# A minibinder against a Rhizobiaceae transmembrane protein

The surface covered by this 65-residue minibinder was a largely helical patch on a transmembrane protein from Rhizobiaceae, where aromatic, methionine and small side chains lay among polar and charged groups. The target sequence may represent a single domain of the protein.

Target: MIIKFDPHQMNAMLREDDDFVDYFTKEIMPRHLPSFANMAASPQAAEMTRWGRRYAEHFGFSDPVYQIHFVVLMWRIGPDFFLFEPYRTILEDRDQSEKQRMERCNLEPTMAQEGQAIARSKNDYWFPQYMRNNMLGVPYDDIEEQYLAEIEGKKGDAQ

Starting binder: SFDDYSLKEQLLILDFERLKFITRKGGGTKEEFKKAFAEHMAENPDVSEEFREYMRRKVEEVLNE

Backbone model:
């Protein structure tokens, strides 16, 4: 039996990364990303989702519900979706709340804009170059710092 | 199965599925789909010929729908 959680209970349940990742891959991917549901059990899906949470935090998404929405866009559009218009302009508008920015990311893009972002996306943003070349085993805090530095270095590469 | 693909192959399959989805929704033409996926494959020259042939067949399926 699936027990429905209220928002406060959901936030407590998803505070830790392992719990967030487990929920995303087991519940969110089958329901909201059905084209990718066969990937949900893979270790790669878990790793991708963990990194995606760090990107969401970088853009000021602290509520796990909106972090989930951010990572859904990373799966659906591309892990670098935030580099492309109109996503880039929306996400940079820090005067708006995380709720407002996420609602705009789902409503304002045209199908042509979404298609352009998908066509130009690069999977590098799932795994920074140093991570693809290195063994996993670096403490998470060190990986997060390197990851955020890579995001800052790549923000100027997209038009 | 999907788990049998390498990480690079899995990411290319993700690219394929995203492009297929948006093309079916009218966000691009089949010609744009073919070009965009070919560019993703070209960025990954070290995938096996077996995987290239598999993806070639999958692309043809989309083009012939």
């Amino acid at each position: 039996m699936i027990i429905k959680f209220d928002p406060h209970q959901m936030n407590a349940m998803l505070r830790e990364d392992d719990d967030f990742v487990d929920y995303f891959t087991k519940e969110i991917m089958p329901r909201h990303l059905p084209s990718f549901a066969n990937m949900a059990a893979s270790p790669q899906a878990a790793e991708m989702t963990r990194w995606g949470r760090r990107y969401a935090e970088h853009f000021g998404f602290s509520d796990p519900v909106y972090q989930i929405h951010f990572v859904v866009l990373m799966w659906r559009i591309g892990p670098d979706f935030f580099l492309f218009e109109p996503y880039r302009t929306i996400l940079e508008d820090r005067d708006q709340s995380e709720k407002q920015r996420m609602e705009r990311c789902n409503l304002e893009p045209t199908m042509a804009q979404e298609g352009q972002a998908i066509a130009r996306s690069k999977n590098d943003y799932w795994f920074p170059q140093y991570m693809r070349n290195n063994m996993l085993g670096v403490p998470y805090d060190d990986i997060e710092e390197q990851y955020l530095a890579e995001i800052e270095g790549k923000k100027g590469d997209a038009q | 199965s999907f788990d049998d693909y390498s990480l690079k192959e899995q990411l290319l399959i993700l690219d394929f599925e995203r492009l297929k989805f948006i093309t079916r929704k009218g966000g691009g033409t089949k010609e744009e789909f073919k070009k965009a996926f070919a560019e993703h494959m070209a960025e990954n020259p070290d995938v096996s010929e077996e995987f290239r042939e598999y993806m070639r067949r999958k692309v043809e399926e989309v083009l012939n729908e």

At the start, binder helix 1 ran across target Phe36, Met39, Trp75, Ile118 and Asn123, while helix 2 met target Ala119 and Lys122. All structures and binding outcomes here were predicted by computer, and none was measured. Each round mutated the reference, meaning the best binder so far, and was judged against it.

## Round 1: R18L

R18L was predicted to impair binding severely. In helix 1, Arg18 had rested against target Phe36, Arg76, Ile77 and Ile118 and hydrogen-bonded to the Trp75 backbone. With leucine, the binder could not be placed reliably, suggesting that this site needed a polar tip as well as a hydrocarbon stem.

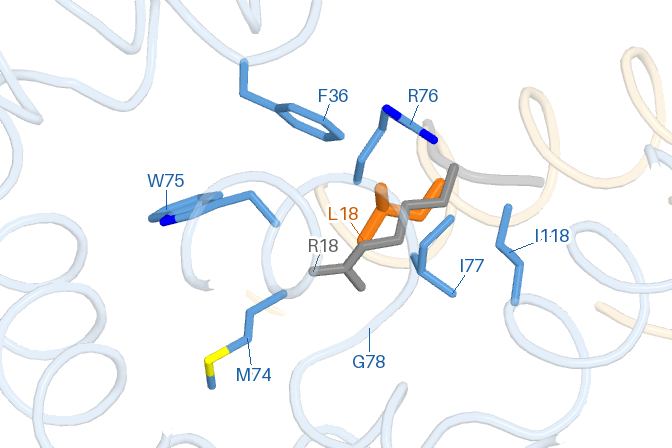
R18L on the earlier pose, with the old side chain gray, the new one orange and target residues, including Phe36, Trp75 and Ile118, blue. These views use one predicted model apiece and draw its polar contacts as dashes; the description keeps to bonds found in a majority of the models.

## Round 2: E39K, E50K and R57K

Together, E39K, E50K and R57K greatly impaired predicted binding. None of these positions in helices 2 and 3 had touched the target consistently, yet the variant had no dependable placement. The contacts offered no explanation, though the shift toward positive charge may have mattered.

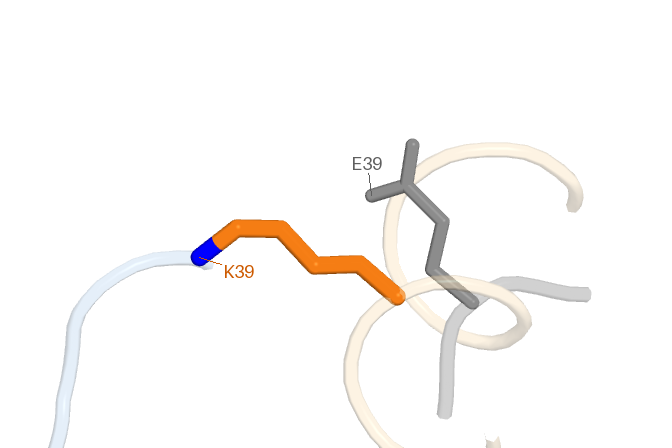
E39K, with no target residue near enough to draw.

## Round 3: D15T

D15T was predicted to improve binding greatly, and the variant became the reference. Both aspartate and threonine at this helix 1 position hydrogen-bonded to target Asn123. Threonine may have supplied that bond without the cost of stripping water from a charged group.

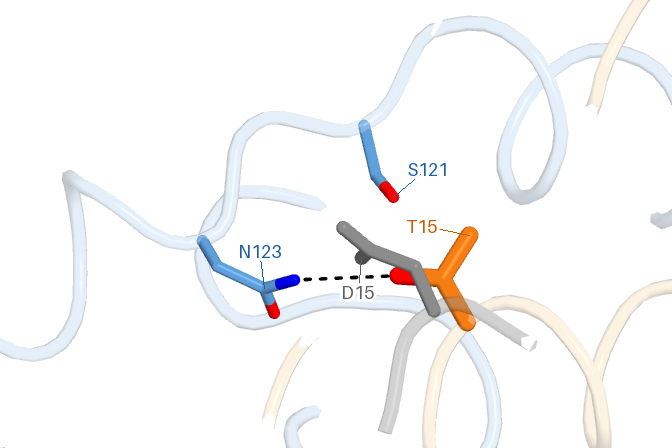
D15T beside target Ser121 and Asn123.

## Round 4: L14I

With L14I, predicted binding was strongly impaired. Either side chain reached from helix 1 to target Phe36, Met39 and Trp75, but the neighbours shifted. Binder Arg18 left target Phe36 and bonded to the Met74 backbone, while binder Glu17 met Phe36. Isoleucine's branch near the backbone may have disturbed packing in this particular binder.

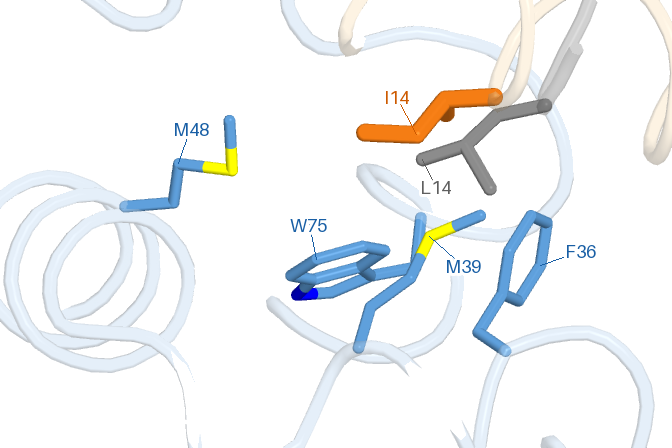
L14I among target Phe36, Met39, Met48 and Trp75.

## Round 5: R18K

R18K left predicted binding essentially unchanged, and arginine stayed. Lysine still lay against target Phe36, Arg76 and Ile118, and bonded to the backbone of Ile77 in place of Trp75. Binder Leu11 lost its bond to target Asn123, and binder Leu14 parted from Trp75. Another flexible hydrogen-bond donor was apparently an adequate substitute.

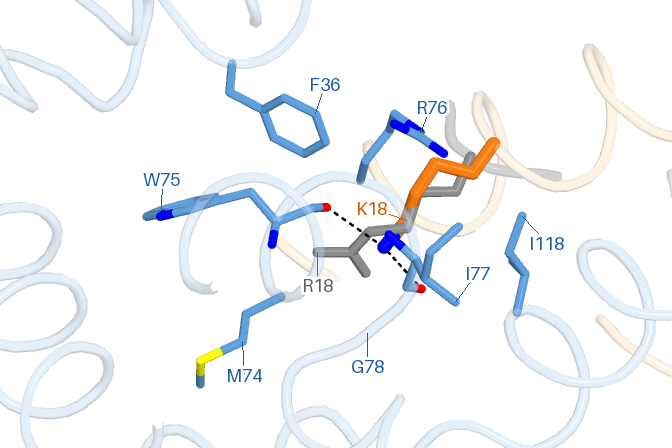
R18K near target Phe36, Arg76, Ile77 and Ile118.

## Round 6: R18E

A large impairment of binding was predicted for R18E. Glutamate still touched target Phe36 and Arg76 and bonded to Asn123, but gave up Ile77, Ile118 and the Trp75 bond. A carboxylate cannot donate a hydrogen bond to a backbone carbonyl, which probably made it a poor match.

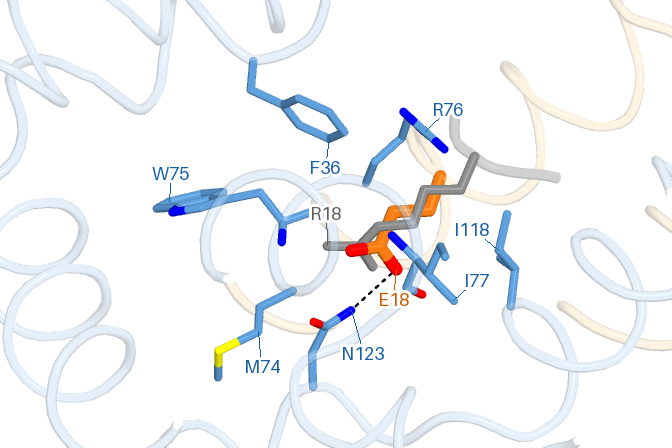
R18E with target Phe36, Trp75, Arg76 and Asn123.

## Round 7: I22N

I22N was predicted to impair binding. Ile22, late in helix 1, had covered target Glu114, Gly115 and Ile118, whereas asparagine reached only Ile118. Binder Lys25 left target Met111 for a salt bridge with Glu114, close to the positive Arg76. The loss of nonpolar cover was the likely cost.

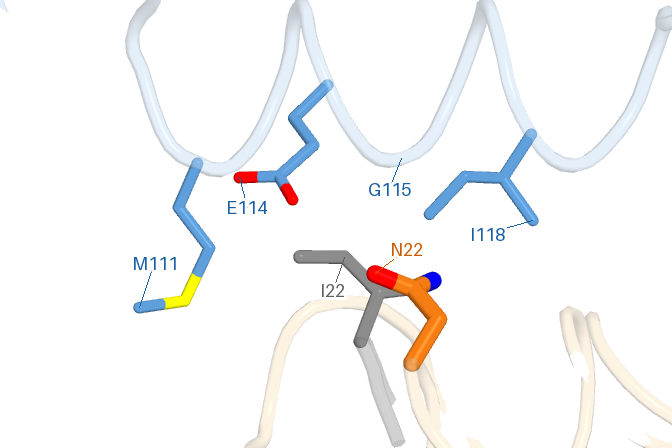
I22N facing target Glu114, Gly115 and Ile118.

## Round 8: L7H, L11I and R18I

The combination of L7H, L11I and R18I sharply impaired modelled binding. These helix 1 positions had engaged target Gln44, Asn123 and the Trp75 region, respectively, and no convincing complex remained. Losing the polar tip at binder position 18 echoed round 1, but the three effects could not be separated.

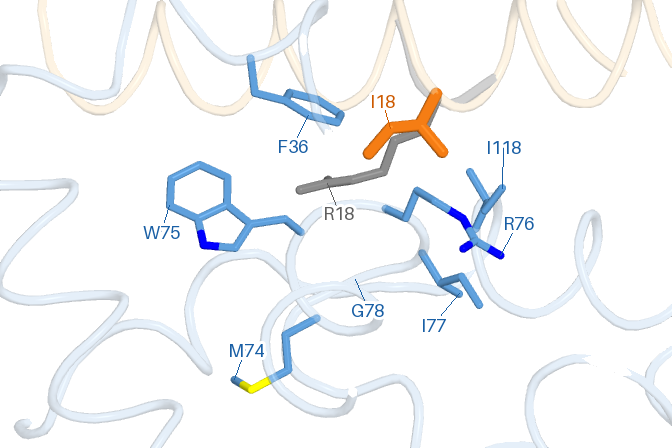
R18I overlaid on the earlier pose, near target Phe36, Trp75 and Ile118.

## Round 9: K25E

Predicted binding was impaired by K25E. Lysine and glutamate both leaned on target Met111 from the end of helix 1, so the contacts did not explain the result. Repulsion from nearby target Glu114 was one possibility.

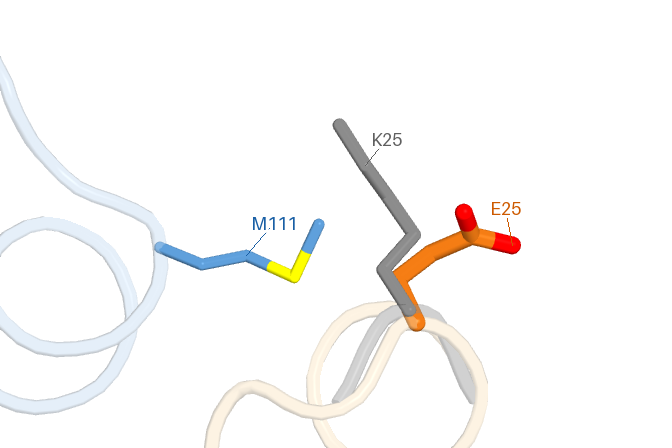
K25E next to target Met111.

## Round 10: G27N

G27N was expected to impair binding. This loop glycine had only grazed target Met111, Ala112 and Gly115. Asparagine settled against Met111 and bonded to its backbone, but binder Ile22 lost target Glu114 and binder Lys25 lost Met111. The added side chain seemed to gain its hold at its neighbours' expense.

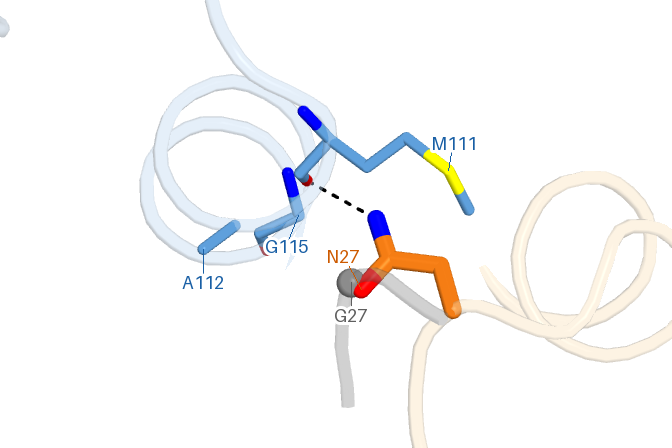
G27N beside target Met111, Ala112 and Gly115.

## Round 11: L11I

On its own, L11I was predicted to impair binding severely. Leu11 had nestled against target Asn123 and hydrogen-bonded to it through the binder backbone, whereas the variant had no trustworthy bound position. Since the two side chains are isomers, shape probably mattered more than hydrophobicity.

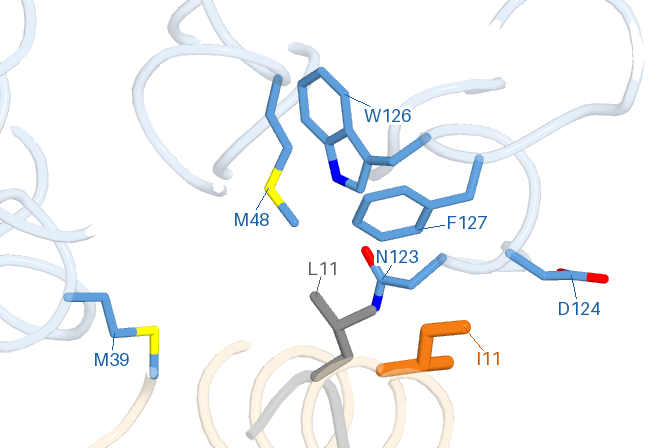
L11I among target Met48, Asn123, Trp126 and Phe127.

## Round 12: L14I, K25R and K58E

L14I, K25R and K58E together made little difference to predicted binding and were not kept. Binder Ile14 produced the same contact shifts as in round 4, Arg25 just brushed target Met111, and binder Glu58 in helix 3 had no lasting partner. The added mutations apparently offset the earlier penalty, though the contacts did not show how.

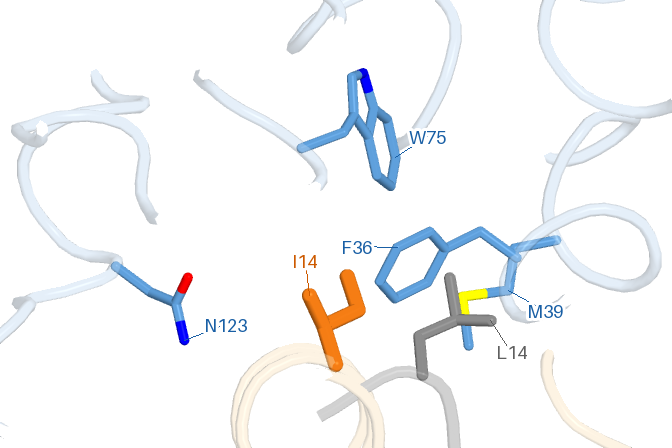
L14I with target Phe36, Met39, Trp75 and Asn123.

## Round 13: K25D

K25D heavily impaired computed binding. Aspartate scarcely reached target Met111, and binder Leu7 and Arg18 lost target Gln44 and Ile118, respectively. Taken with K25E, this suggested that an acid was unwelcome here, especially a short one.

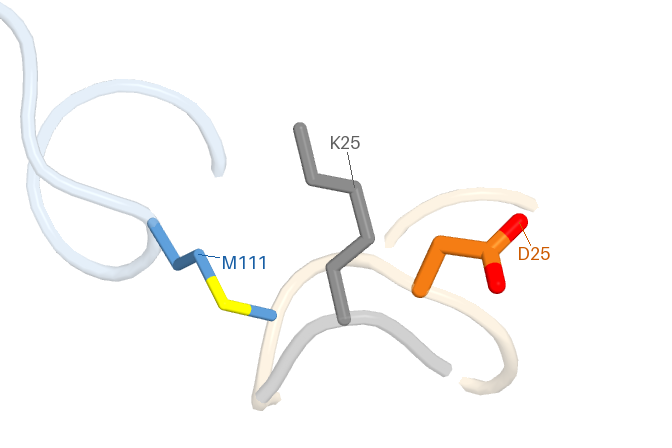
K25D near target Met111.

## Round 14: G28L

An improvement in binding was predicted for G28L, which joined D15T in the reference. Glycine in this loop had made no persistent contact, while leucine reached target Gly115. A helical glycine leaves its backbone exposed, and leucine plausibly covered that shallow spot.

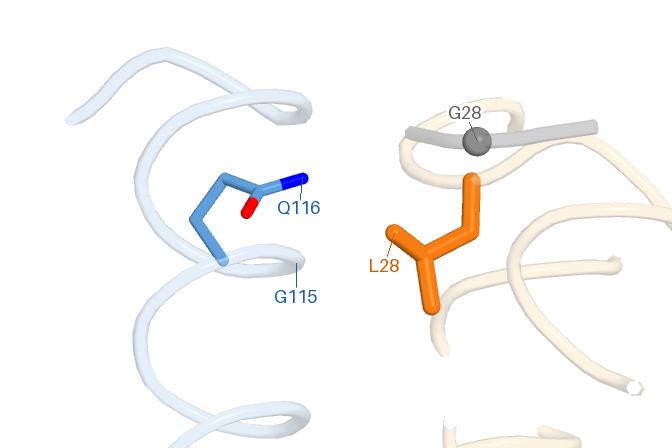
G28L beside target Gly115 and Gln116.

## Round 15: F2L, G27L and E32Q

F2L, G27L and E32Q were jointly predicted to impair binding greatly. Near the binder's N terminus, Leu2 kept target Asn38 but lost Met39. In the binder's loop, Leu27 pressed on target Met111, and in helix 2, Gln32 dropped a faint contact with target Gln116. Binder Arg18 and Ile22 also lost packing, and no single mutation could be blamed.

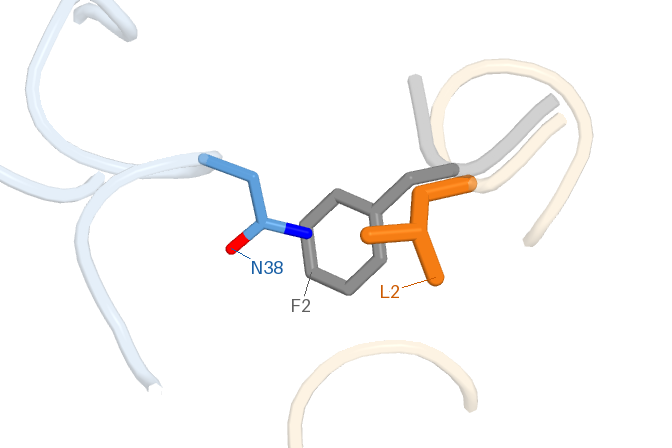
F2L near target Asn38, with the old binder laid onto the new pose.

## Round 16: R18W

Modelled binding was badly impaired by R18W. Tryptophan lay against target Phe36, Arg76 and Ile118, but lacked arginine's contact with Ile77 and its bonds to Trp75 and Asn123. The rigid ring presumably could not aim its own donor at those partners.

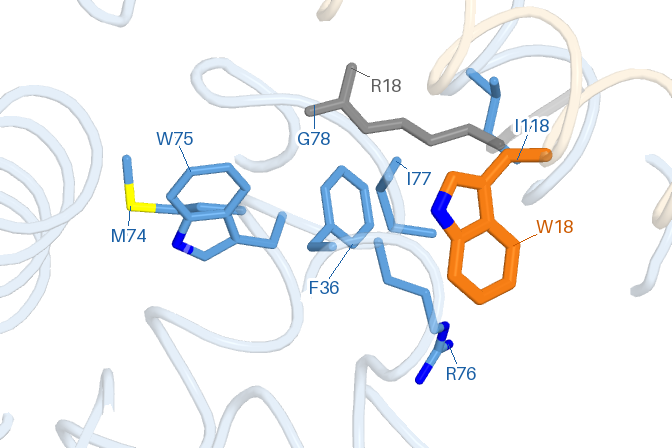
R18W among target Phe36, Trp75, Arg76 and Ile118.

## Round 17: L14I

This time L14I was predicted to leave binding about level, and the reference stood. Isoleucine kept target Phe36 and Met39 and added Met48 and Trp75, while binder Glu17 and Arg18 shifted as before. Only the binder's Leu28 distinguished this variant from that of round 4, so the effect appeared to depend on the surrounding sequence.

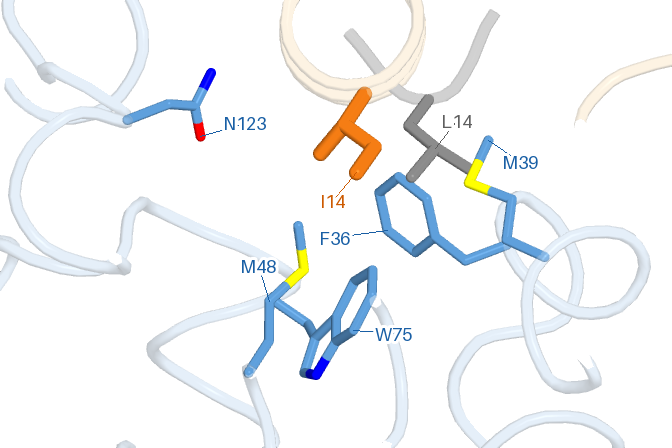
L14I facing target Phe36, Met39, Met48 and Trp75.

## Round 18: L11M, R18W and L28H

For L11M, R18W and L28H, the prediction was a severe impairment of binding. The replaced residues had engaged target Asn123 and Phe127, the Trp75 region, and Gly115, and the variant could not be positioned with confidence. R18W had been damaging alone, leaving the roles of the other two uncertain.

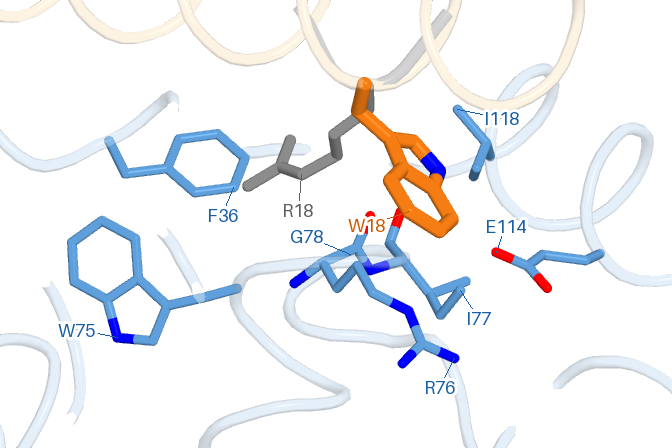
R18W superposed on the earlier pose, near target Phe36, Trp75 and Ile118.

## Round 19: L14I, R18Q and F21N

L14I, R18Q and F21N together were predicted to improve binding, and all were kept. Binder Ile14 left target Phe36, retained Met39 and added Met48, Trp75 and Asn123. Binder Gln18 gave up target Ile77 and Ile118 but preserved the packing against Phe36 and Arg76 and the bonds to Trp75 and Asn123.

Further along helix 1, Asn21 hydrogen-bonded to target Ser35, where phenylalanine had found no stable partner. Binder Phe2, Gln10 and Glu17 also picked up target Ser42, Gln44 and Phe36, respectively. A neutral amide seemed able to fill arginine's bonding role, but the gain belonged to the set.

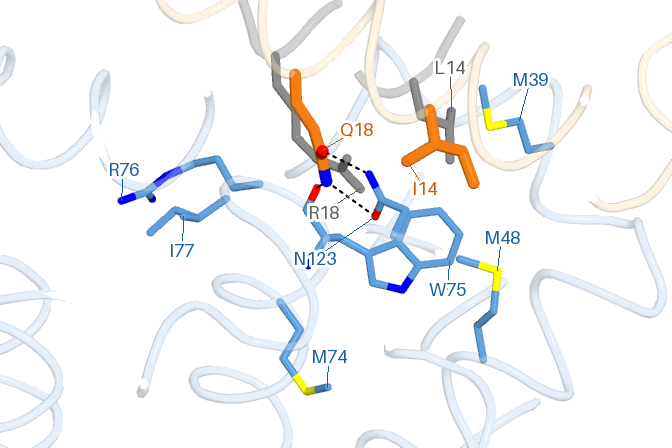
R18Q and L14I with target Met39, Met48, Trp75, Arg76 and Asn123.

## The final design

The best design carried L14I, D15T, R18Q, F21N and G28L, and was predicted to bind far better than the start.

Final binder: SFDDYSLKEQLLIITFEQLKNITRKGGLTKEEFKKAFAEHMAENPDVSEEFREYMRRKVEEVLNE

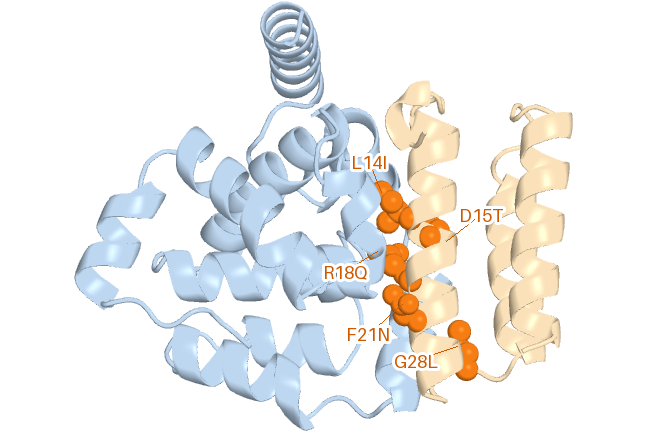
The whole final complex, with the target pale blue, the binder pale orange and side chains that differ from the start as orange spheres.

## What this target wants from a binder

The predictions favored an interface carried by binder helix 1. Position 11 preferred leucine to isoleucine beside target Asn123, and position 15 preferred threonine to aspartate for bonding to that same residue. Position 18 suited a flexible donor able to reach the target backbone around Trp75: arginine, lysine or, alongside binder Ile14 and Asn21, glutamine.

Nonpolar packing surrounded these bonds. Binder position 14 took leucine, or isoleucine in some backgrounds, against target Met39, while binder Ile22 and Leu28 were favored over the target helix around Gly115. Helix 2 kept its contacts with target Ala119 and Lys122, though their importance went untested.

The predictions disfavored leucine, tryptophan or glutamate at binder position 18, asparagine at 22 or 27, and acids at 25. They also gave reason for caution about adding positive charge away from the interface, and about treating leucine and isoleucine as interchangeable.